Designing a nanobody against nucleoid-associated protein IPK74_07910

The chosen site on this bacterial protein, IPK74_07910, is chemically mixed. Methionines and leucines lie among polar and charged helical residues, next to a proline-rich loop. A binder must cover flexible, greasy side chains without stranding the polar groups between them. Every structure and every effect on binding described here is a computed prediction, not a measurement.

Target sequence: MPDIDLAELMRQAQQMQETMTMLQRALEQVTVEGSSGAGMVKVKATGGQRIVGIEIDPAALQEDRDMVQDLIVAAVNNALDRAREVAQERMSSMMPPGMLPPGMIPGL

Starting nanobody: QVQLVESGGGLVRTGGSLRLSCAASGSGLGFLNFKWYRQAPGLQREWIATIFFPGSTKYASSVEGRFTGSRENEETVYLYLNNLEPEDTAVYYCEVRDFVTGEAYWGQGTQVTVSS

Computed backbone of the complex, before any changes:
């Protein structure tokens, strides 16, 4: 049977932790777009679940305030959902089978 | 942008061995998983091995036990082909994906020919 020493296991765990930290930082550079109202509101989000831009078609601003607010909420949620999906795909592609954390990317 | 160059292919007799290499250059090279594929004439490209960062490996069942992958560093991996058979004749490719964009990059391939 192979001999596994504690120092080597700890070094491997440290390397994995460093890799995960670096990949999580790299997710901030991943961007996606969500939208609502057939593109009247578009929202950009990062793989780290941050909103970085909102574009509103002037036609959307002709609706009443409640409608515009609903369109914005829908676009934000769509963008954040897409960001989570892309982040999960990118993280899962980097990990050996069985190394993928349960629950994938937390709702950061 | 990542560029990949495979090398080490050649002509060997049945039972012989070769070492293939894949070298990456360009930006974004810190976390590359290298995948090895091969394509025999008239067949679809077949995945054969993955060398994960920092160095663990996984193999297709068709080559497990005969092929061994290893990582020299962040930019270079090897695939050791042992006990080669004529059925291993193919162009061998490596692939990496950019983590941020999801884009795949492929090398030009290196030819391996196994004669009886």
């Amino acid at each position: 049977m192979p001999d596994i020493d504690l120092a080597e296991l700890m070094r491997q765990a440290q390397q994995m932790q460093e890799t995960m930290t670096m990949l999580q930082r790299a997710l901030e550079q991943v961007t996606v777009e969500g939208s609502s109202g057939a593109g009247m509101v578009k929202v950009k989000a990062t793989g780290g679940q941050r909103i970085v831009g909102i574009e509103i078609d002037p036609a959307a601003l002709q609706e009443d305030r409640d409608m515009v607010q609903d369109l914005i909420v829908a676009a934000v949620n769509n963008a954040l959902d897409r960001a989570r999906e892309v982040a999960q795909e990118r993280m899962s592609s980097m990990m050996p089978p069985g190394m993928l954390p349960p629950g994938m990317i937390p709702g950061l | 942008q990542v560029q990949l160059v495979e090398s080490g292919g050649g002509l060997v007799r049945t039972g012989g061995s070769l070492r293939l290499s894949c070298a990456a250059s360009g930006s974004g090279l810190g976390f590359l998983n290298f995948k090895w594929y091969r394509q025999a004439p008239g067949l679809q490209r077949e995945w054969i091995a993955t060398i994960f960062f920092p160095g663990s490996t996984k193999y297709a069942s068709s080559v497990e036990g005969r092929f061994t992958g290893s990582r020299e560093n962040e930019e270079t991996v090897y695939l050791y082909l042992n006990n080669l058979e004529p059925e291993d004749t193919a162009v061998y490719y490596c692939e990496v994906r950019d983590f941020v964009t999801g884009e795949a990059y492929w090398g030009q391939g290196t030819q391996v020919t196994v004669s009886s």

Numbering is sequential along each chain, with no antibody scheme applied. In the starting model, the nanobody's CDR1 meets target M22, L23, S93 and M94, while CDR2 reaches target Q15, T19, M95 and P96. CDR3 lies between the target's L23–V30 and R90–M94 stretches. Mutations are always in the binder, and each mutant is compared with the baseline, the best design so far.

1. S56A/F99Q scores far below the baseline. Binder F99 in CDR3 had nestled among target L23, A26, L27, R90, M91 and M94, whereas S56 in CDR2 only grazed target P96. The mutant cannot be placed reliably. A polar amide in that largely hydrophobic pocket is the likelier culprit.

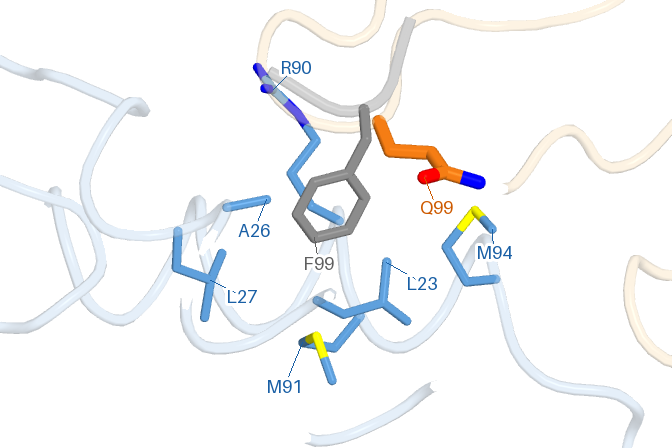
F99Q on the earlier pose near target L23, M91 and M94, with the old side chain gray, the new one orange and target residues blue. Each close-up shows one of several predicted models, with close polar atoms joined by dashes; a bond that most other predictions lack is treated as absent in the text.

2. With K58R/F99Y, the modelled interface deteriorates sharply, leaving no dependable pose. Binder K58 in CDR2 hardly reached target P97, and arginine keeps its charge. Tyrosine keeps the ring at 99 but adds a hydroxyl, which may be costly to bury.

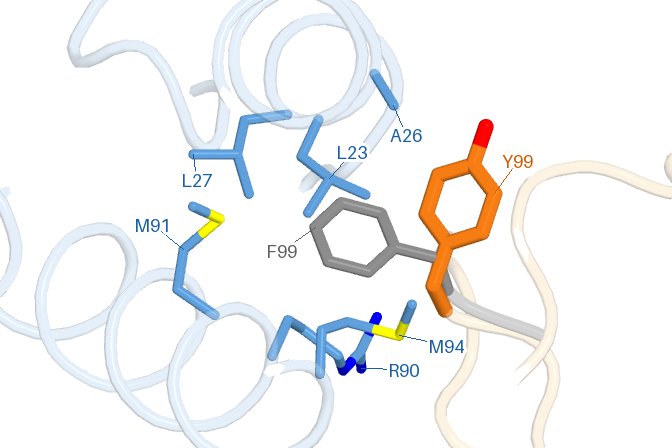
F99Y overlaid on the earlier pose, with target L23, L27 and M94.

3. F52L/P54R/V100L also scores far below the baseline, with its placement uncertain. Three binder contacts change together: F52 with target M95 and P96, P54 with target Q15, and V100 with target Q29 and V30. The loss cannot be assigned to any one.

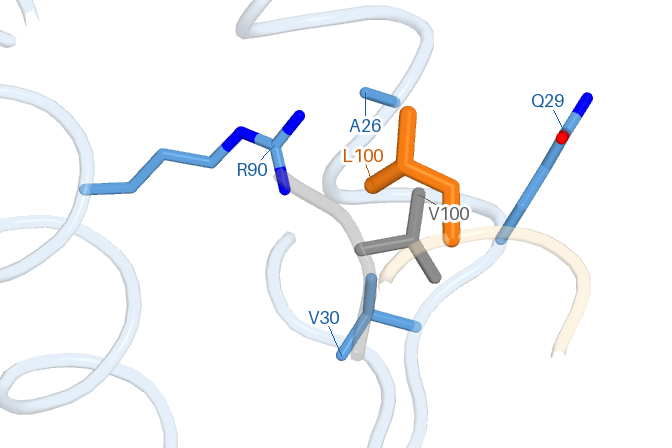
V100L beside target Q29, V30 and R90.

4. For F52L/F99T the deterioration is large, and no trustworthy complex emerges. Two binder rings disappear, one from target M95 and P96 and one from the pocket by target L23. Small, polar threonine is probably a poor filler for that space.

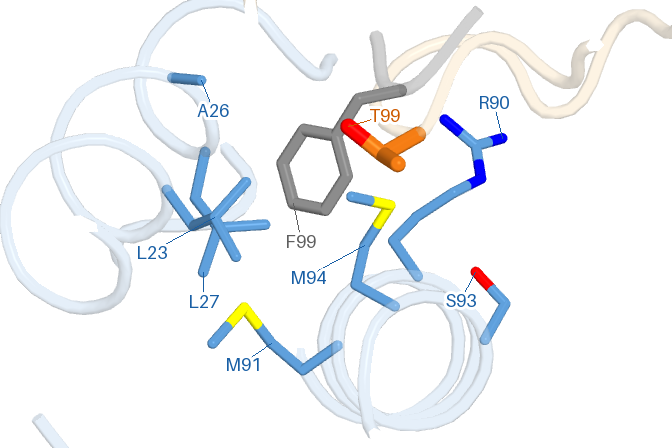
F99T on the earlier pose, among target L23, M91 and M94.

5. P54S/F99V/T101N lands far below the baseline, again without a reliable pose. Valine is hydrophobic but may be too short to span target L23 and M94. The mutant also loses the rigid proline by target Q15 and replaces T101, which made a backbone hydrogen bond to target R90.

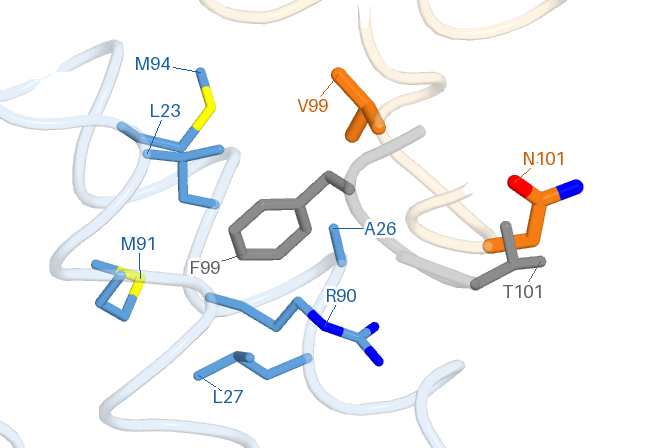
F99V/T101N on the earlier pose, near target L23, R90 and M94.

6. The modelled interface deteriorates badly with F52K/V100L/G102I, and the pose is unresolved. Lysine brings charge to the apolar target M95 and P96. In CDR3, bulkier residues replace V100 and a glycine that just brushed target R90, possibly straining the loop.

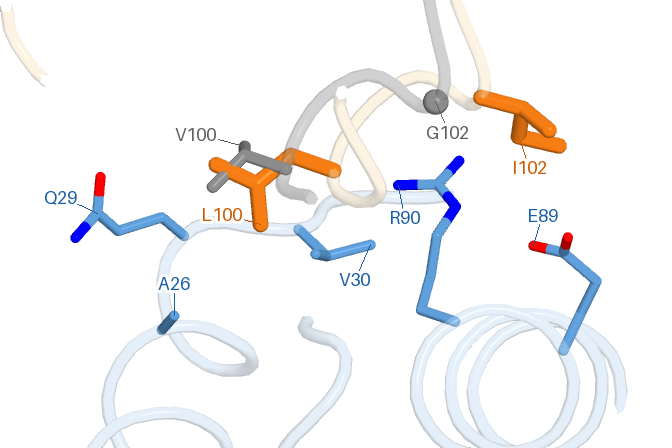
V100L/G102I on the earlier pose, with target Q29, V30, E89 and R90.

7. F52H/S56K/F99M scores below the baseline and gives no convincing placement. Methionine preserves hydrophobicity at binder position 99, but histidine and lysine make CDR2 more polar where it faced target M95 and P96. Either change of chemistry or shape could be responsible.

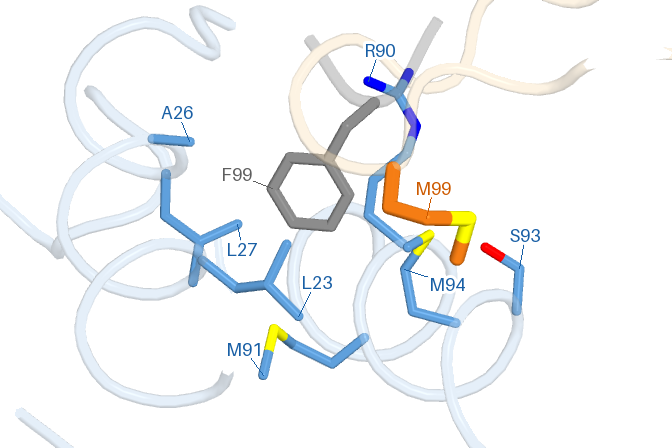
F99M on the earlier pose, surrounded by target L23, M91 and M94.

8. F31V/F52L/V100R falls below the baseline too, with the pose in doubt. Binder F31 in CDR1 had covered target M22 and L23. Shrinking both it and F52 plausibly sacrifices apolar contact, while the new arginine may sit uneasily near target R90.

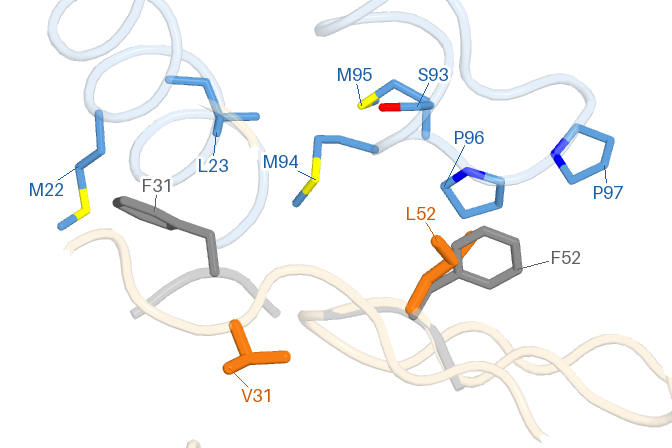
F31V/F52L on the earlier pose, beside target M22, L23, M95 and P96.

9. F31Y/F53R/F99P makes the modelled interface deteriorate severely, and no firm pose remains. Proline removes the ring and backbone NH at 99, where the main chain had bonded to target R90. The binder also gains a hydroxyl near target M22 and a charge where F53 met target T19.

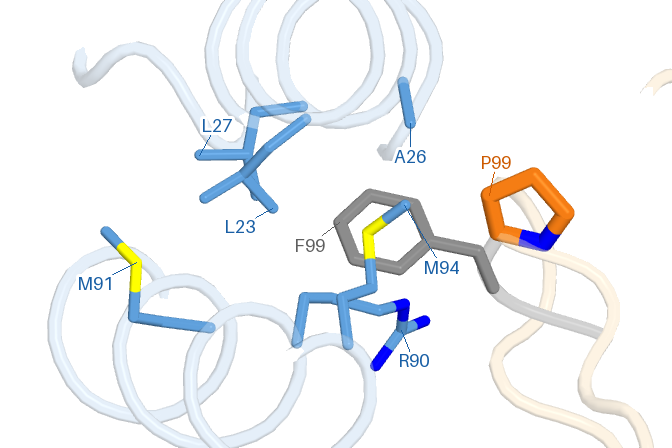
F99P with target L23, R90 and M94.

10. L29F/L32Y/S56F scores above the baseline. Binder position 29, previously without a steady contact, now touches target L23 and A26, and F56 reaches target M16, P96 and M99. Y32 stays out of contact. The added hydrophobic coverage seems to outweigh losing binder N33's hydrogen bond to target M94 and binder P54's contact with target Q15. All three mutations are carried forward.

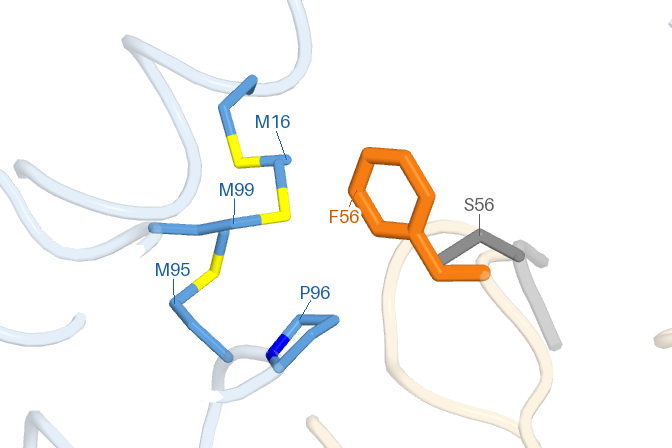
S56F beside target M16, P96 and M99.

11. F53G/V100Y scores below the new baseline. Glycine gives up the contact with target T19, although binder P54 picks it up. Y100 touches target A26 and Q29 but loses valine's contact with target V30 and its backbone bond to target R90. Small gains by binder F31 and F99 apparently do not compensate.

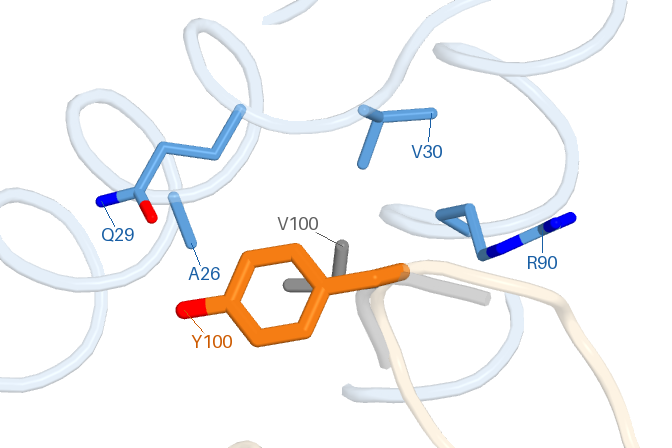
V100Y with target A26, Q29, V30 and R90.

12. With F99H/V100T, the modelled interface deteriorates greatly and the pose becomes unreliable. Both replacements roughly preserve shape while adding polarity, which suggests that the target surface around L23, L27 and V30 prefers hydrocarbon.

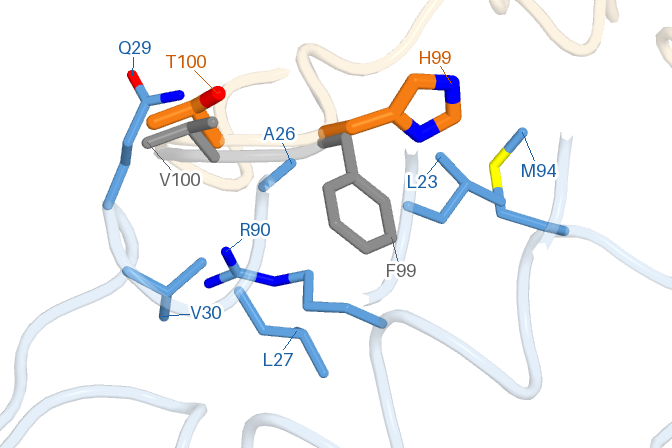
F99H/V100T on the earlier pose, near target L23, V30 and M94.

13. N33I/K58M improves the modelled interface, and the pose shifts. Binder I33 gives up asparagine's hydrogen bond to the target S93 backbone but stays against target M94, while M58 meets target P96 and M99. Binder K35 now bonds to the backbone of target S93 and M95, though F29, F52 and F53 each shed a contact. Apolar side chains plausibly suit this methionine-rich patch, and both are kept.

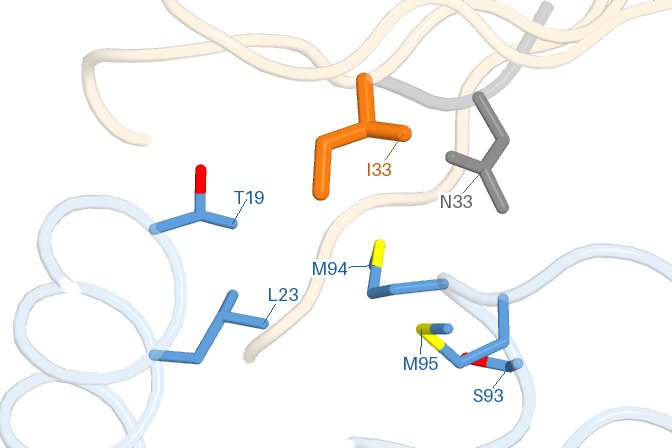
N33I next to target S93, M94 and M95.

14. F31Y/I33T/V100S scores below the baseline, with another shift in pose. Y31 trades target L23 for A26, T33 swaps contact with target M94 for a bond to the target S93 backbone, and S100 leaves target Q29 while its backbone bonds to target R90. Binder K35 loses its interactions. The new hydrogen bonds do not seem to repay the lost hydrophobic contact.

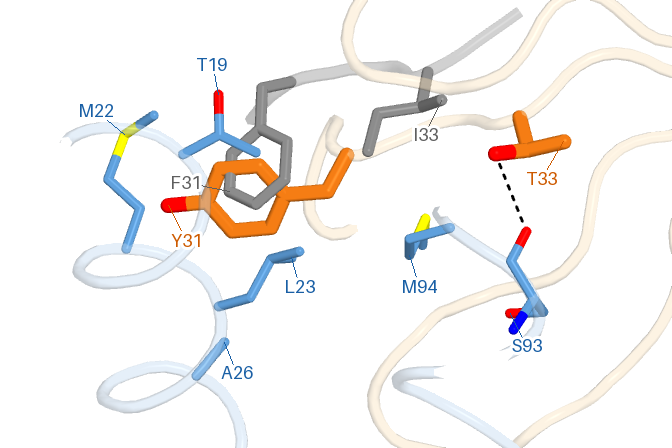
F31Y/I33T among target M22, A26, S93 and M94.

15. K35D/F53Y scores about level with the baseline, which is retained. Y53 keeps the backbone bond to target T19 and the contact with target M22. D35 loses lysine's bonds to target S93 and M95, while binder F31 and F52 adjust their contacts. Those bonds may therefore be dispensable, or their loss offset.

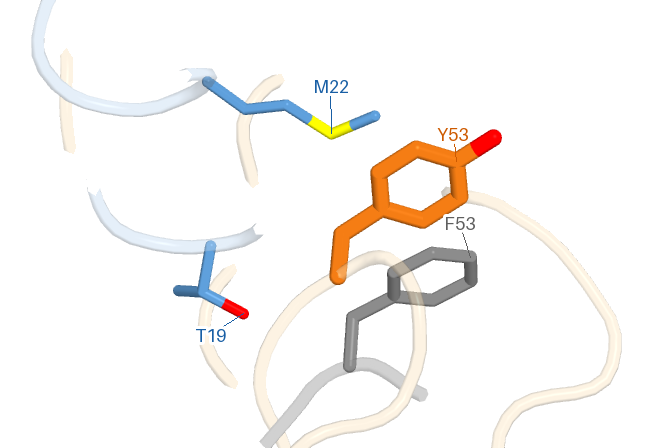
F53Y beside target T19 and M22.

16. The modelled interface improves with R97L/F99L/A104T. Binder L97 adds target M94 to arginine's contact with target S93. L99 touches fewer residues than phenylalanine but keeps target L23, M94 and the backbone bond to target R90, so the ring is not essential here. T104 makes no steady contact, and binder F31 moves from target L23 to R25 and A26. Replacing a charge with hydrocarbon beside target M94 may explain the gain, though no mutation is isolated. All three join the baseline.

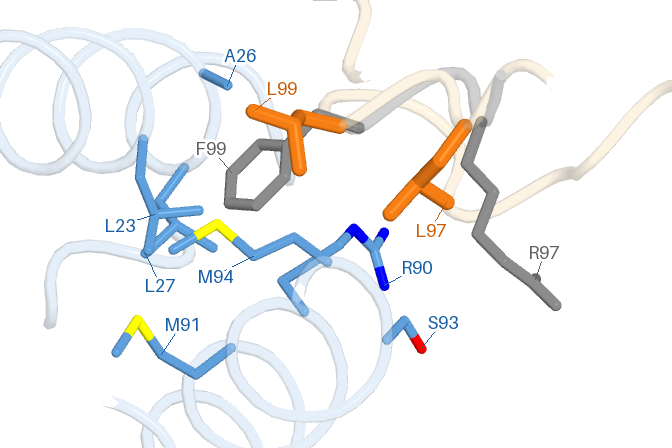
R97L/F99L around target L23, S93 and M94.

17. F52A/F56I/G102P scores far below the baseline. Binder F52 had bridged target T19, M94 and M95, whereas alanine only skims M94. I56 keeps target Q15 but loses M16, and binder F53's backbone bond to target T19 disappears. P102 gains contact with target R90, probably too little to make up for a hollowed-out CDR2.

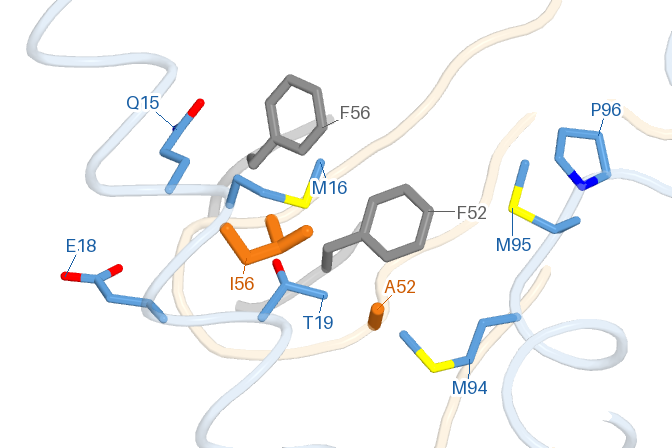
F52A/F56I facing target Q15, M16, T19 and M94.

18. I33L/F52W brings a large deterioration of the modelled interface. L33 still touches target M94, and W52 keeps phenylalanine's partners while adding target M16. Binder K35 and M58 lose target M94 and M95, respectively. These modest changes do not explain so large a drop, though crowding is possible.

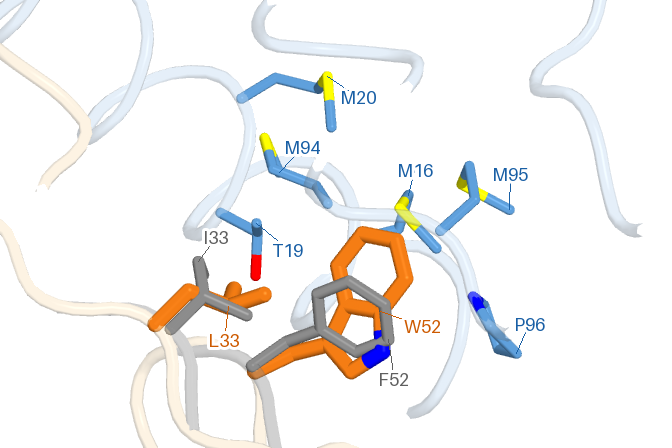
I33L/F52W with target M16, T19, M94 and M95.

19. L97N/V100Y/T101D scores far below the baseline. N97 still meets target S93 and M94, but with a polar amide, and Y100 exchanges target A26 for V30. D101 loses the backbone bond to target R90 and scarcely contacts it, despite the complementary charge. The lost bond and added polarity are plausible causes.

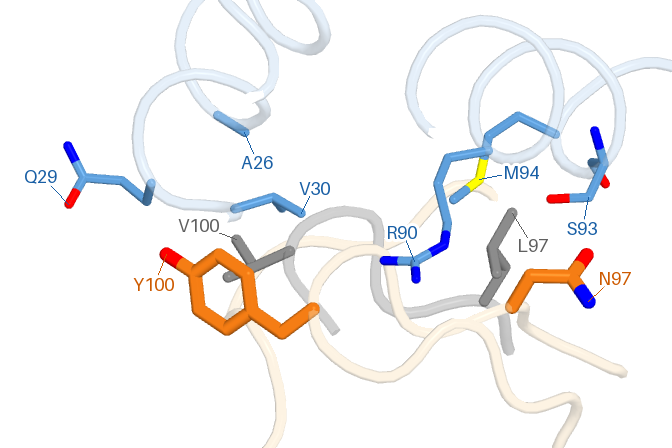
L97N/V100Y near target Q29, V30, S93 and M94.

The best design is mutant 16, which carries L29F/L32Y/N33I/S56F/K58M/R97L/F99L/A104T. It scores far above the start, and its interface is predicted with confidence.

Final nanobody: QVQLVESGGGLVRTGGSLRLSCAASGSGFGFYIFKWYRQAPGLQREWIATIFFPGFTMYASSVEGRFTGSRENEETVYLYLNNLEPEDTAVYYCEVLDLVTGETYWGQGTQVTVSS

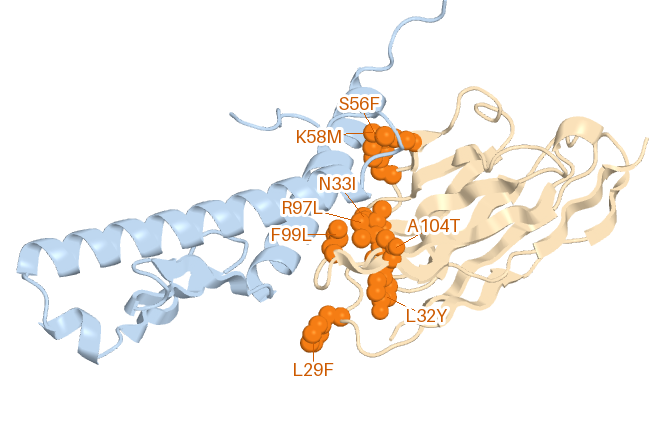
The final complex, with the target pale blue, the binder pale orange and side chains that differ from the start as orange spheres.

The predictions favor a hydrophobic collar around target M94, formed by binder I33, F52, L97 and L99. Position 99 suits leucine or phenylalanine; every mutant with another residue there scores lower, though always with other mutations present. The same caveat applies to keeping phenylalanine at 31, against target M22, and at 52, where smaller, larger and polar replacements all accompany losses. Binder F56 covers target Q15 and M16, while M58 and framework W47 meet the proline-rich loop. Position 53 appears to accept either phenylalanine or tyrosine.

The favored polar contacts use the binder's main chain, from 99–101 to target R90 and from 53 to target T19, whereas the bonds from binder K35 look optional. Valine remains the preferred residue at binder position 100, beside target A26 and Q29. The models argue against adding polarity at the hydrophobic core, stripping the CDR2 rings, or disturbing the CDR3 backbone along target R90.